Tuning a minibinder against a Dabb family protein

The target is a Dabb family protein from Dokdonia, possibly a single domain of it.

Target sequence: MKLSVALFVLIITLGCSQENTTSTREISKQEMKHTRQLRHMVLFKFNEESTIQEIEKIVTDFSTLPSQIKSIKDYEWGLHKSAEDLNKGFTHAFLLTFDSQDGLDTYLPHTAHQNFVASIQPHIADVMVIDYWTN

The binder is a helical design of 75 residues.

Starting sequence: QFRIKIKTKNSRIRKKFEQLQKVIEEMEEQGMPTDYAREQARKIAKRIEDGEDEDAILEDLKKYISLFEKLMKHV

Modelled complex:
Amino acid sequence: MKLSVALFVLIITLGCSQENTTSTREISKQEMKHTRQLRHMVLFKFNEESTIQEIEKIVTDFSTLPSQIKSIKDYEWGLHKSAEDLNKGFTHAFLLTFDSQDGLDTYLPHTAHQNFVASIQPHIADVMVIDYWTN
Amino acid sequence: QFRIKIKTKNSRIRKKFEQLQKVIEEMEEQGMPTDYAREQARKIAKRIEDGEDEDAILEDLKKYISLFEKLMKHV
């Protein structure tokens, strides 16, 4: 009766494989949920009348918003540097990071943000906004 | 209510000026400061009264409508 011992060992092996597969799927789903972030990218084109000092103040004021609006999880900005003139006159880029749509939805109506937007209106010729989820 | 009256025979200017005023009203309803936008509307109304170039006025009206909508909704 040597067949009964072989069947017992096979059952143990199958049970272990099933548990590992389930654990792996749950961990992967959790990791994807925690790693997705919302990027809010803002590009400014300034009026020809805007002075260097006025533009520098706008950069300073935007850079202060992360300390005033807790839903902003990360912030960076930079100047256009491409060798070709493909920027269409947009010279300044600002990238804000939120953990969720709720973070962005809190930022947009926030008093500090609305006061900033009102203050820059005289100096902005155009704006471009790109929102995306990270992968 | 925040309505500036204008007198013009140009129906395109009248329609665009009304659009600009609707955008400013929407900004106010959302609680945004409107002082700059109102000032620009008043300046354009004076340019219309003074008989300035109508194509330049239309260009500036389109510019402000687009800019204020973008800033209000998306920045």

The site spans a helical stretch of the target, from Y107 to P122, the loop residue I124, and strand residues including H40, V42, F44 and A125 to V127. All structures and binding outcomes here are computed, with nothing measured in the lab. Each trial makes mutations in the template, the best binder so far.

How would you characterise the outcome of Q30->M + L67->I? Prediction: greatly improved binding. Binder position 30 only grazes target Q114 either way. In the third helix, I67 keeps leucine's contact with target I124 and adds D126, while binder L71 gains target I120. The branched isoleucine may seat this helix better, though neither mutation is tested alone. Both enter the template.

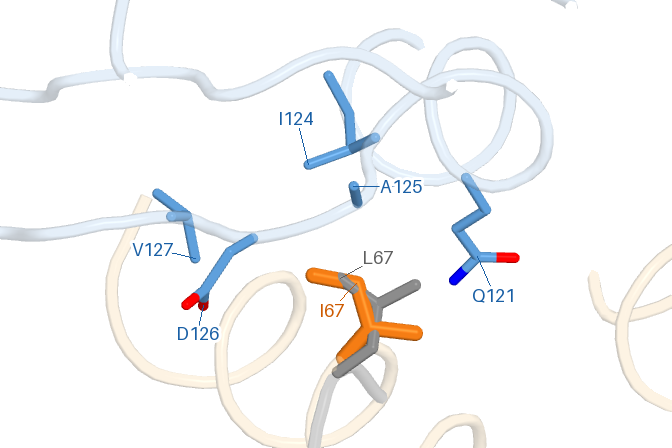
L67->I beside target I124, A125 and D126, with the old side chain gray, the new one orange and target residues blue. Only one of the repeated predictions is pictured each time, with dashes for its possible hydrogen bonds; only those that persist from model to model count as bonds in the text.

What does P33->G + L71->A do to complex formation? Prediction: it is strongly disfavoured, and no reliable pose emerges. The template's loop residue P33 rests on target A118, and its L71 lies against target I120, Q121, I124 and V127. Alanine probably cannot fill that largely hydrophobic space, and glycine may loosen the loop.

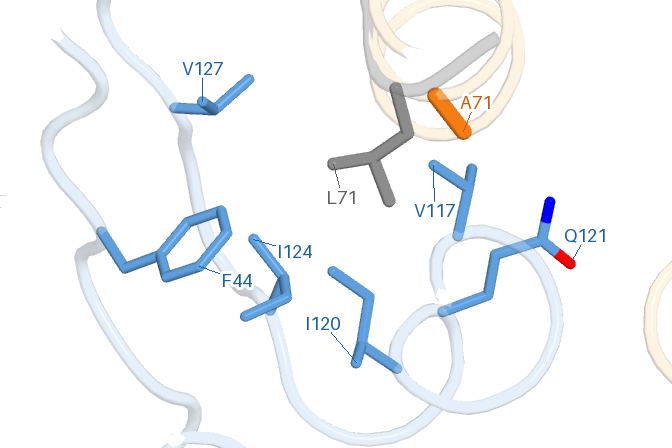
L71->A overlaid on the template's pose, near target I120, Q121, I124 and V127.

Is the K70->A + V75->L variant a weaker or stronger partner? Prediction: weaker. Alanine gives up the salt bridge from binder K70 to target D126. At the binder's tip, leucine keeps the backbone hydrogen bonds to target H40 and Y107 but loses valine's contact with target V127. Either loss could matter.

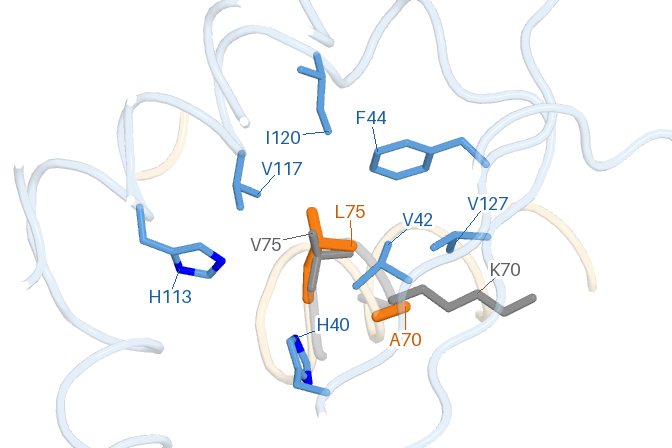
V75->L + K70->A, with target H40, V42, F44 and V127.

Might Y36->F + L71->E be expected to bind more poorly? Prediction: yes, much more poorly, with no dependable pose. Binder Y36, in the second helix, lies on target Q121 and P122, and phenylalanine would retain its ring. The likelier problem is glutamate, which brings a charge into leucine's greasy seat.

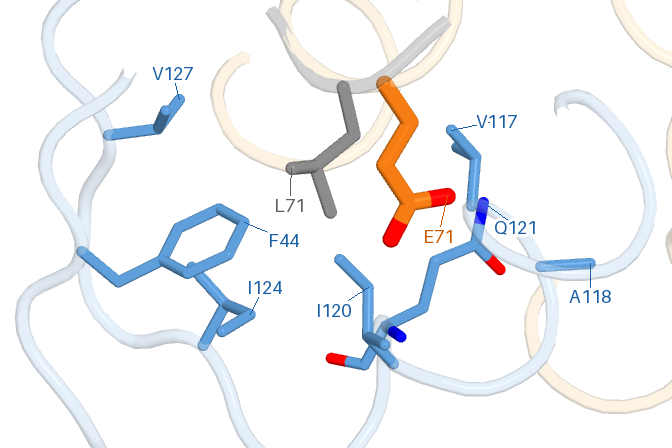
L71->E overlaid on the template's pose, near target V117, I120, I124 and V127.

Does M27->F + M32->N improve recognition of the target? Prediction: no, recognition worsens sharply. In the first helix, F27 settles against target V117 and Q121, where methionine only brushed Q121. In the loop, N32 hydrogen bonds to target Q114 but lacks methionine's contact with V117. The new contacts may be a poor trade for that flexible, nonpolar side chain.

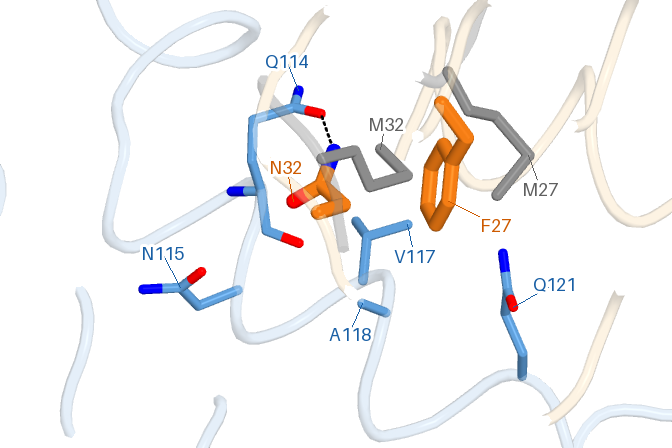
M32->N + M27->F, with target Q114, V117 and Q121.

Is binding enhanced by I67->Y + H74->Q? Prediction: no, it is greatly diminished, and the model cannot place the binder with confidence. Tyrosine may be too bulky for isoleucine's spot against target I124 and D126. Glutamine also replaces the binder ring that rested on target V129.

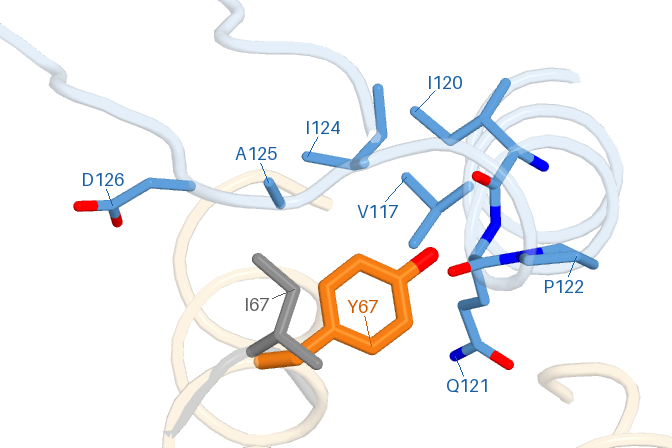
I67->Y overlaid on the template's pose, near target I124, A125 and D126.

How does binding fare with R38->K + H74->Y? Prediction: it improves. Binder position 38 makes no lasting contact either way. Y74 trades histidine's packing on target V129 for light touches on H40, L108 and V129, and binder I67 shifts from target I124 to A125. These contacts do not clearly explain the gain. Both mutations join the template.

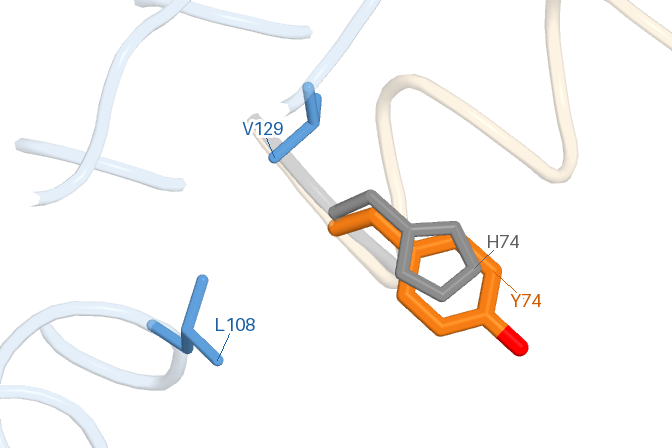
H74->Y beside target L108 and V129.

What happens to complex formation with M27->Q + F68->L + K73->R? Prediction: it is disfavoured. Binder positions 27 and 73 still only skim target Q121 and L108, respectively. L68 meets target Q121 as phenylalanine did, but binder I67 loses target A125 and binder L71 loses target I120. The ring may help position its neighbours.

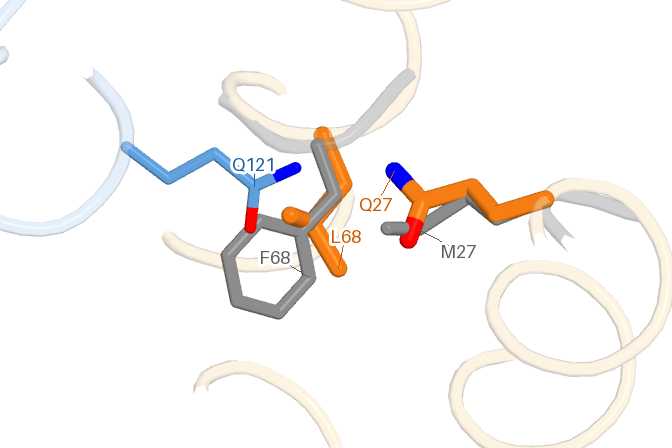
F68->L + M27->Q beside target Q121.

Does E25->Q + K46->Q + A56->E make a weaker or stronger partner? Prediction: apparently neither. These binder positions, one in each helix, have no steady contact with the target before or after, which probably explains why their charges matter so little. The template stays as it is.

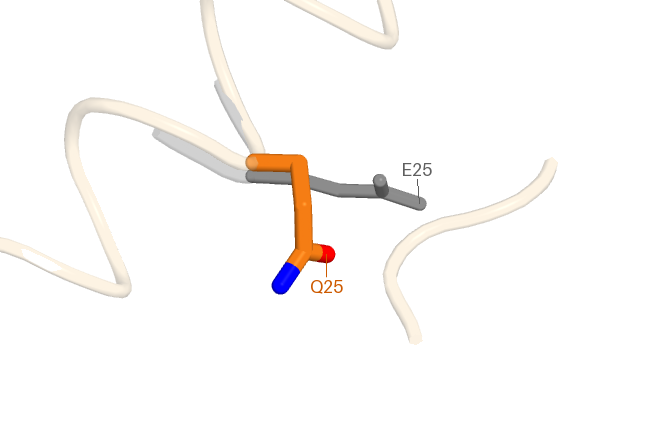
E25->Q, with no target residue close enough to draw.

Should we expect poorer binding from K5->E + F68->L? Prediction: yes, poorer. Binder position 5 stays off the interface. L68 again contacts target Q121, and binder Y64 gains a hydrogen bond to that residue, without rescuing the result. Two setbacks sharing F68->L suggest that an aromatic ring suits this spot better.

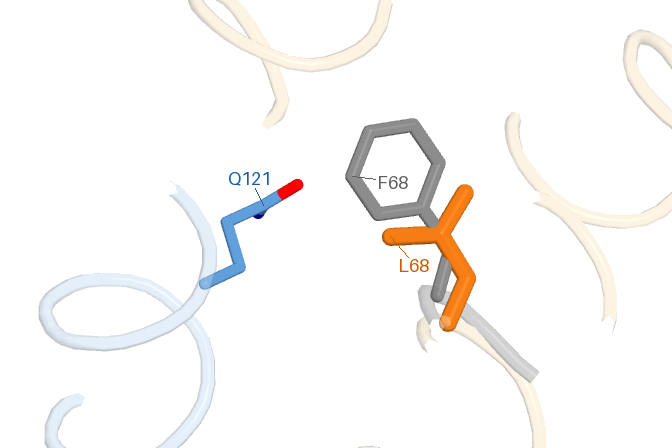
F68->L beside target Q121.

Does S11->E + I67->L + Y74->F confer better recognition? Prediction: no, it is far worse. Binder position 11 makes no steady contact, and F74 leans on target V129 without tyrosine's light reach to H40 and L108. L67 touches target I124 in place of A125 and D126, while binder L71 loses target I120 and I124. This roughly reverses the first trial and supports a preference for isoleucine.

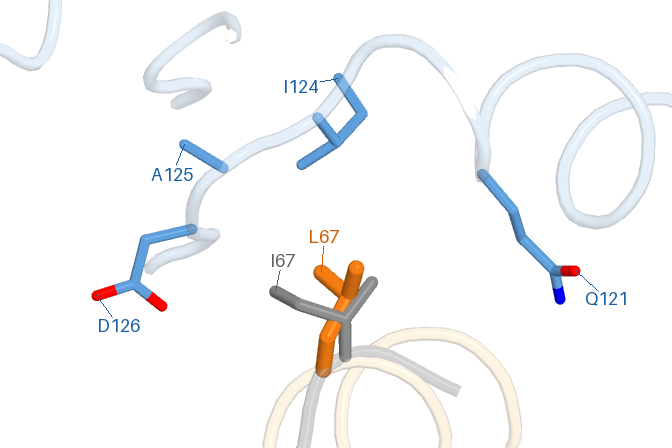
I67->L near target I124, A125 and D126.

Does G31->F + I67->V + L71->Y enhance binding? Prediction: no, binding falls steeply and no trustworthy pose appears. Binder G31 has no steady target contact, but its loop may need glycine's flexibility. Valine shortens the side chain facing target A125 and D126, and tyrosine may overfill leucine's place by target I120 and I124.

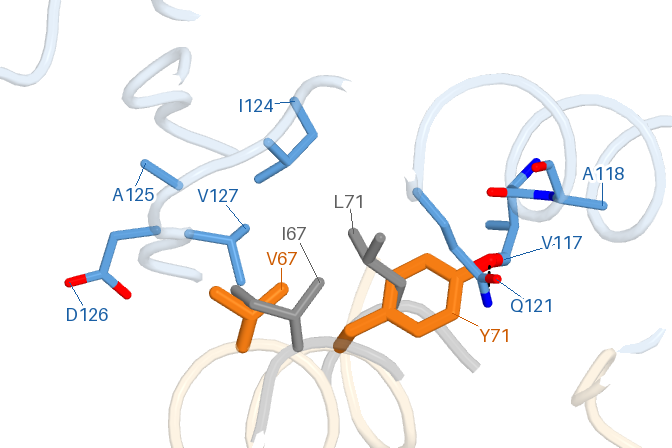
L71->Y + I67->V, with target Q121, I124, D126 and V127.

How would you describe the outcome of M32->G + F68->Q + L71->E? Prediction: severely impaired binding, in a shifted pose. G32 loses methionine's hold on target Q114, V117 and A118. E71 leaves leucine's nonpolar contacts and sits near target D126, a like charge, while the salt bridge to D126 passes from binder K70 to K63. Q68 hydrogen bonds to target Q121 and the I124 backbone, but polar contacts seem unable to replace the lost packing.

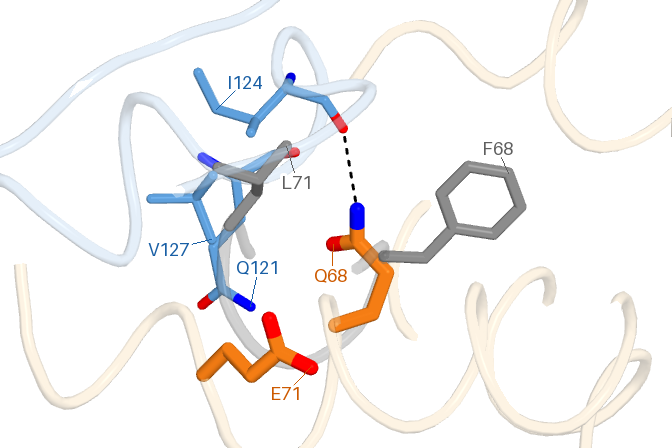
L71->E + F68->Q, with the old binder overlaid on the new pose, near target Q121, I124 and V127.

How does K70->F + L71->M + V75->N affect complex formation? Prediction: it is strongly disfavoured, with no credible pose. Phenylalanine cannot form lysine's salt bridge to target D126, methionine reshapes the side chain facing target I120 and I124, and asparagine puts a polar group where valine meets target V42, F44, V117 and V127. Any of these could be responsible.

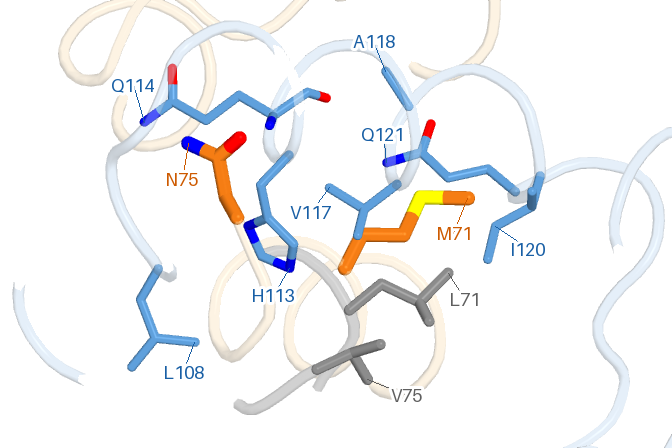
V75->N + L71->M overlaid on the template's pose, near target H113, V117 and I120.

Is the M27->Q + Y64->K + K73->R variant a weaker or stronger partner? Prediction: stronger, it appears. Binder Q27 hydrogen bonds to target Q121, which methionine only grazed. R73, like lysine, just skims target L108, and binder position 64 has no steady contact either way. The hydrogen bond may help, though it was absent when M27->Q and K73->R came with F68->L, and a role for K64 cannot be excluded. All three mutations enter the template.

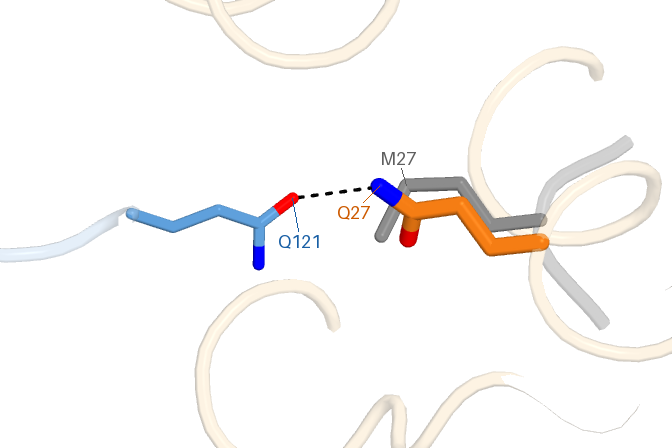
M27->Q beside target Q121.

Would M32->F + M72->Q be expected to bind more poorly? Prediction: yes, far more poorly. F32 keeps methionine's contacts with target Q114, V117 and A118, and Q72 merely loses a faint touch on Q114 while still brushing V117. The contacts do not account for so large a drop.

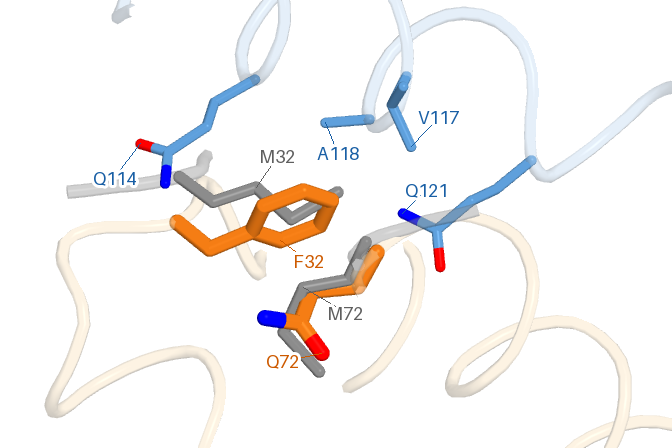
M32->F + M72->Q, with target Q114, V117 and A118.

The best design carries M27->Q + Q30->M + R38->K + Y64->K + L67->I + K73->R + H74->Y. It is predicted to bind far better than the starting design, with a confidently modelled interface.

Final sequence: QFRIKIKTKNSRIRKKFEQLQKVIEEQEEMGMPTDYAKEQARKIAKRIEDGEDEDAILEDLKKKISIFEKLMRYV

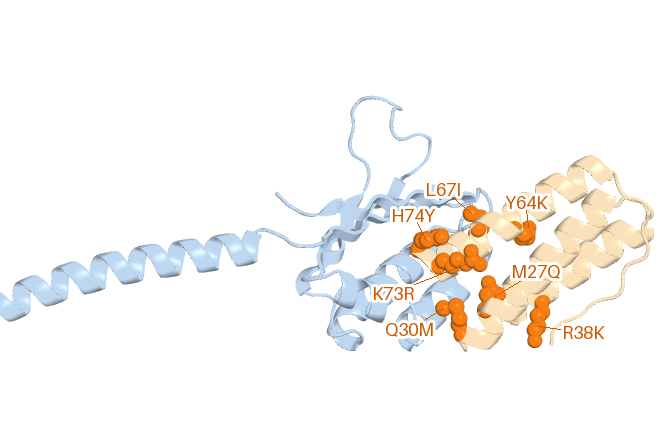
The whole final complex, with the target pale blue, the binder pale orange and side chains that differ from the start as orange spheres.

The predictions favour a binder that covers the target's nonpolar surface with closely fitted side chains, though mutations always came in groups, so individual preferences are inferences. The third helix and its tip carry much of the interface. They want leucine at 71 against target I120 and I124, isoleucine at 67 by target I124 and D126, phenylalanine at 68 on target Q121, and valine at 75 against target V42, F44 and V127, its backbone bonded to H40 and Y107. Binder M32 covers target Q114, V117 and A118, with binder P33 and Y36 packing alongside.

The favoured polar contacts are binder K70 paired with target D126 and binder Q27 bonded to target Q121, and tyrosine is the preferred residue at binder position 74. The predictions argue against charge or a change of shape at binder position 71, replacing M32, shrinking F68, and giving up hydrophobic packing to gain a hydrogen bond.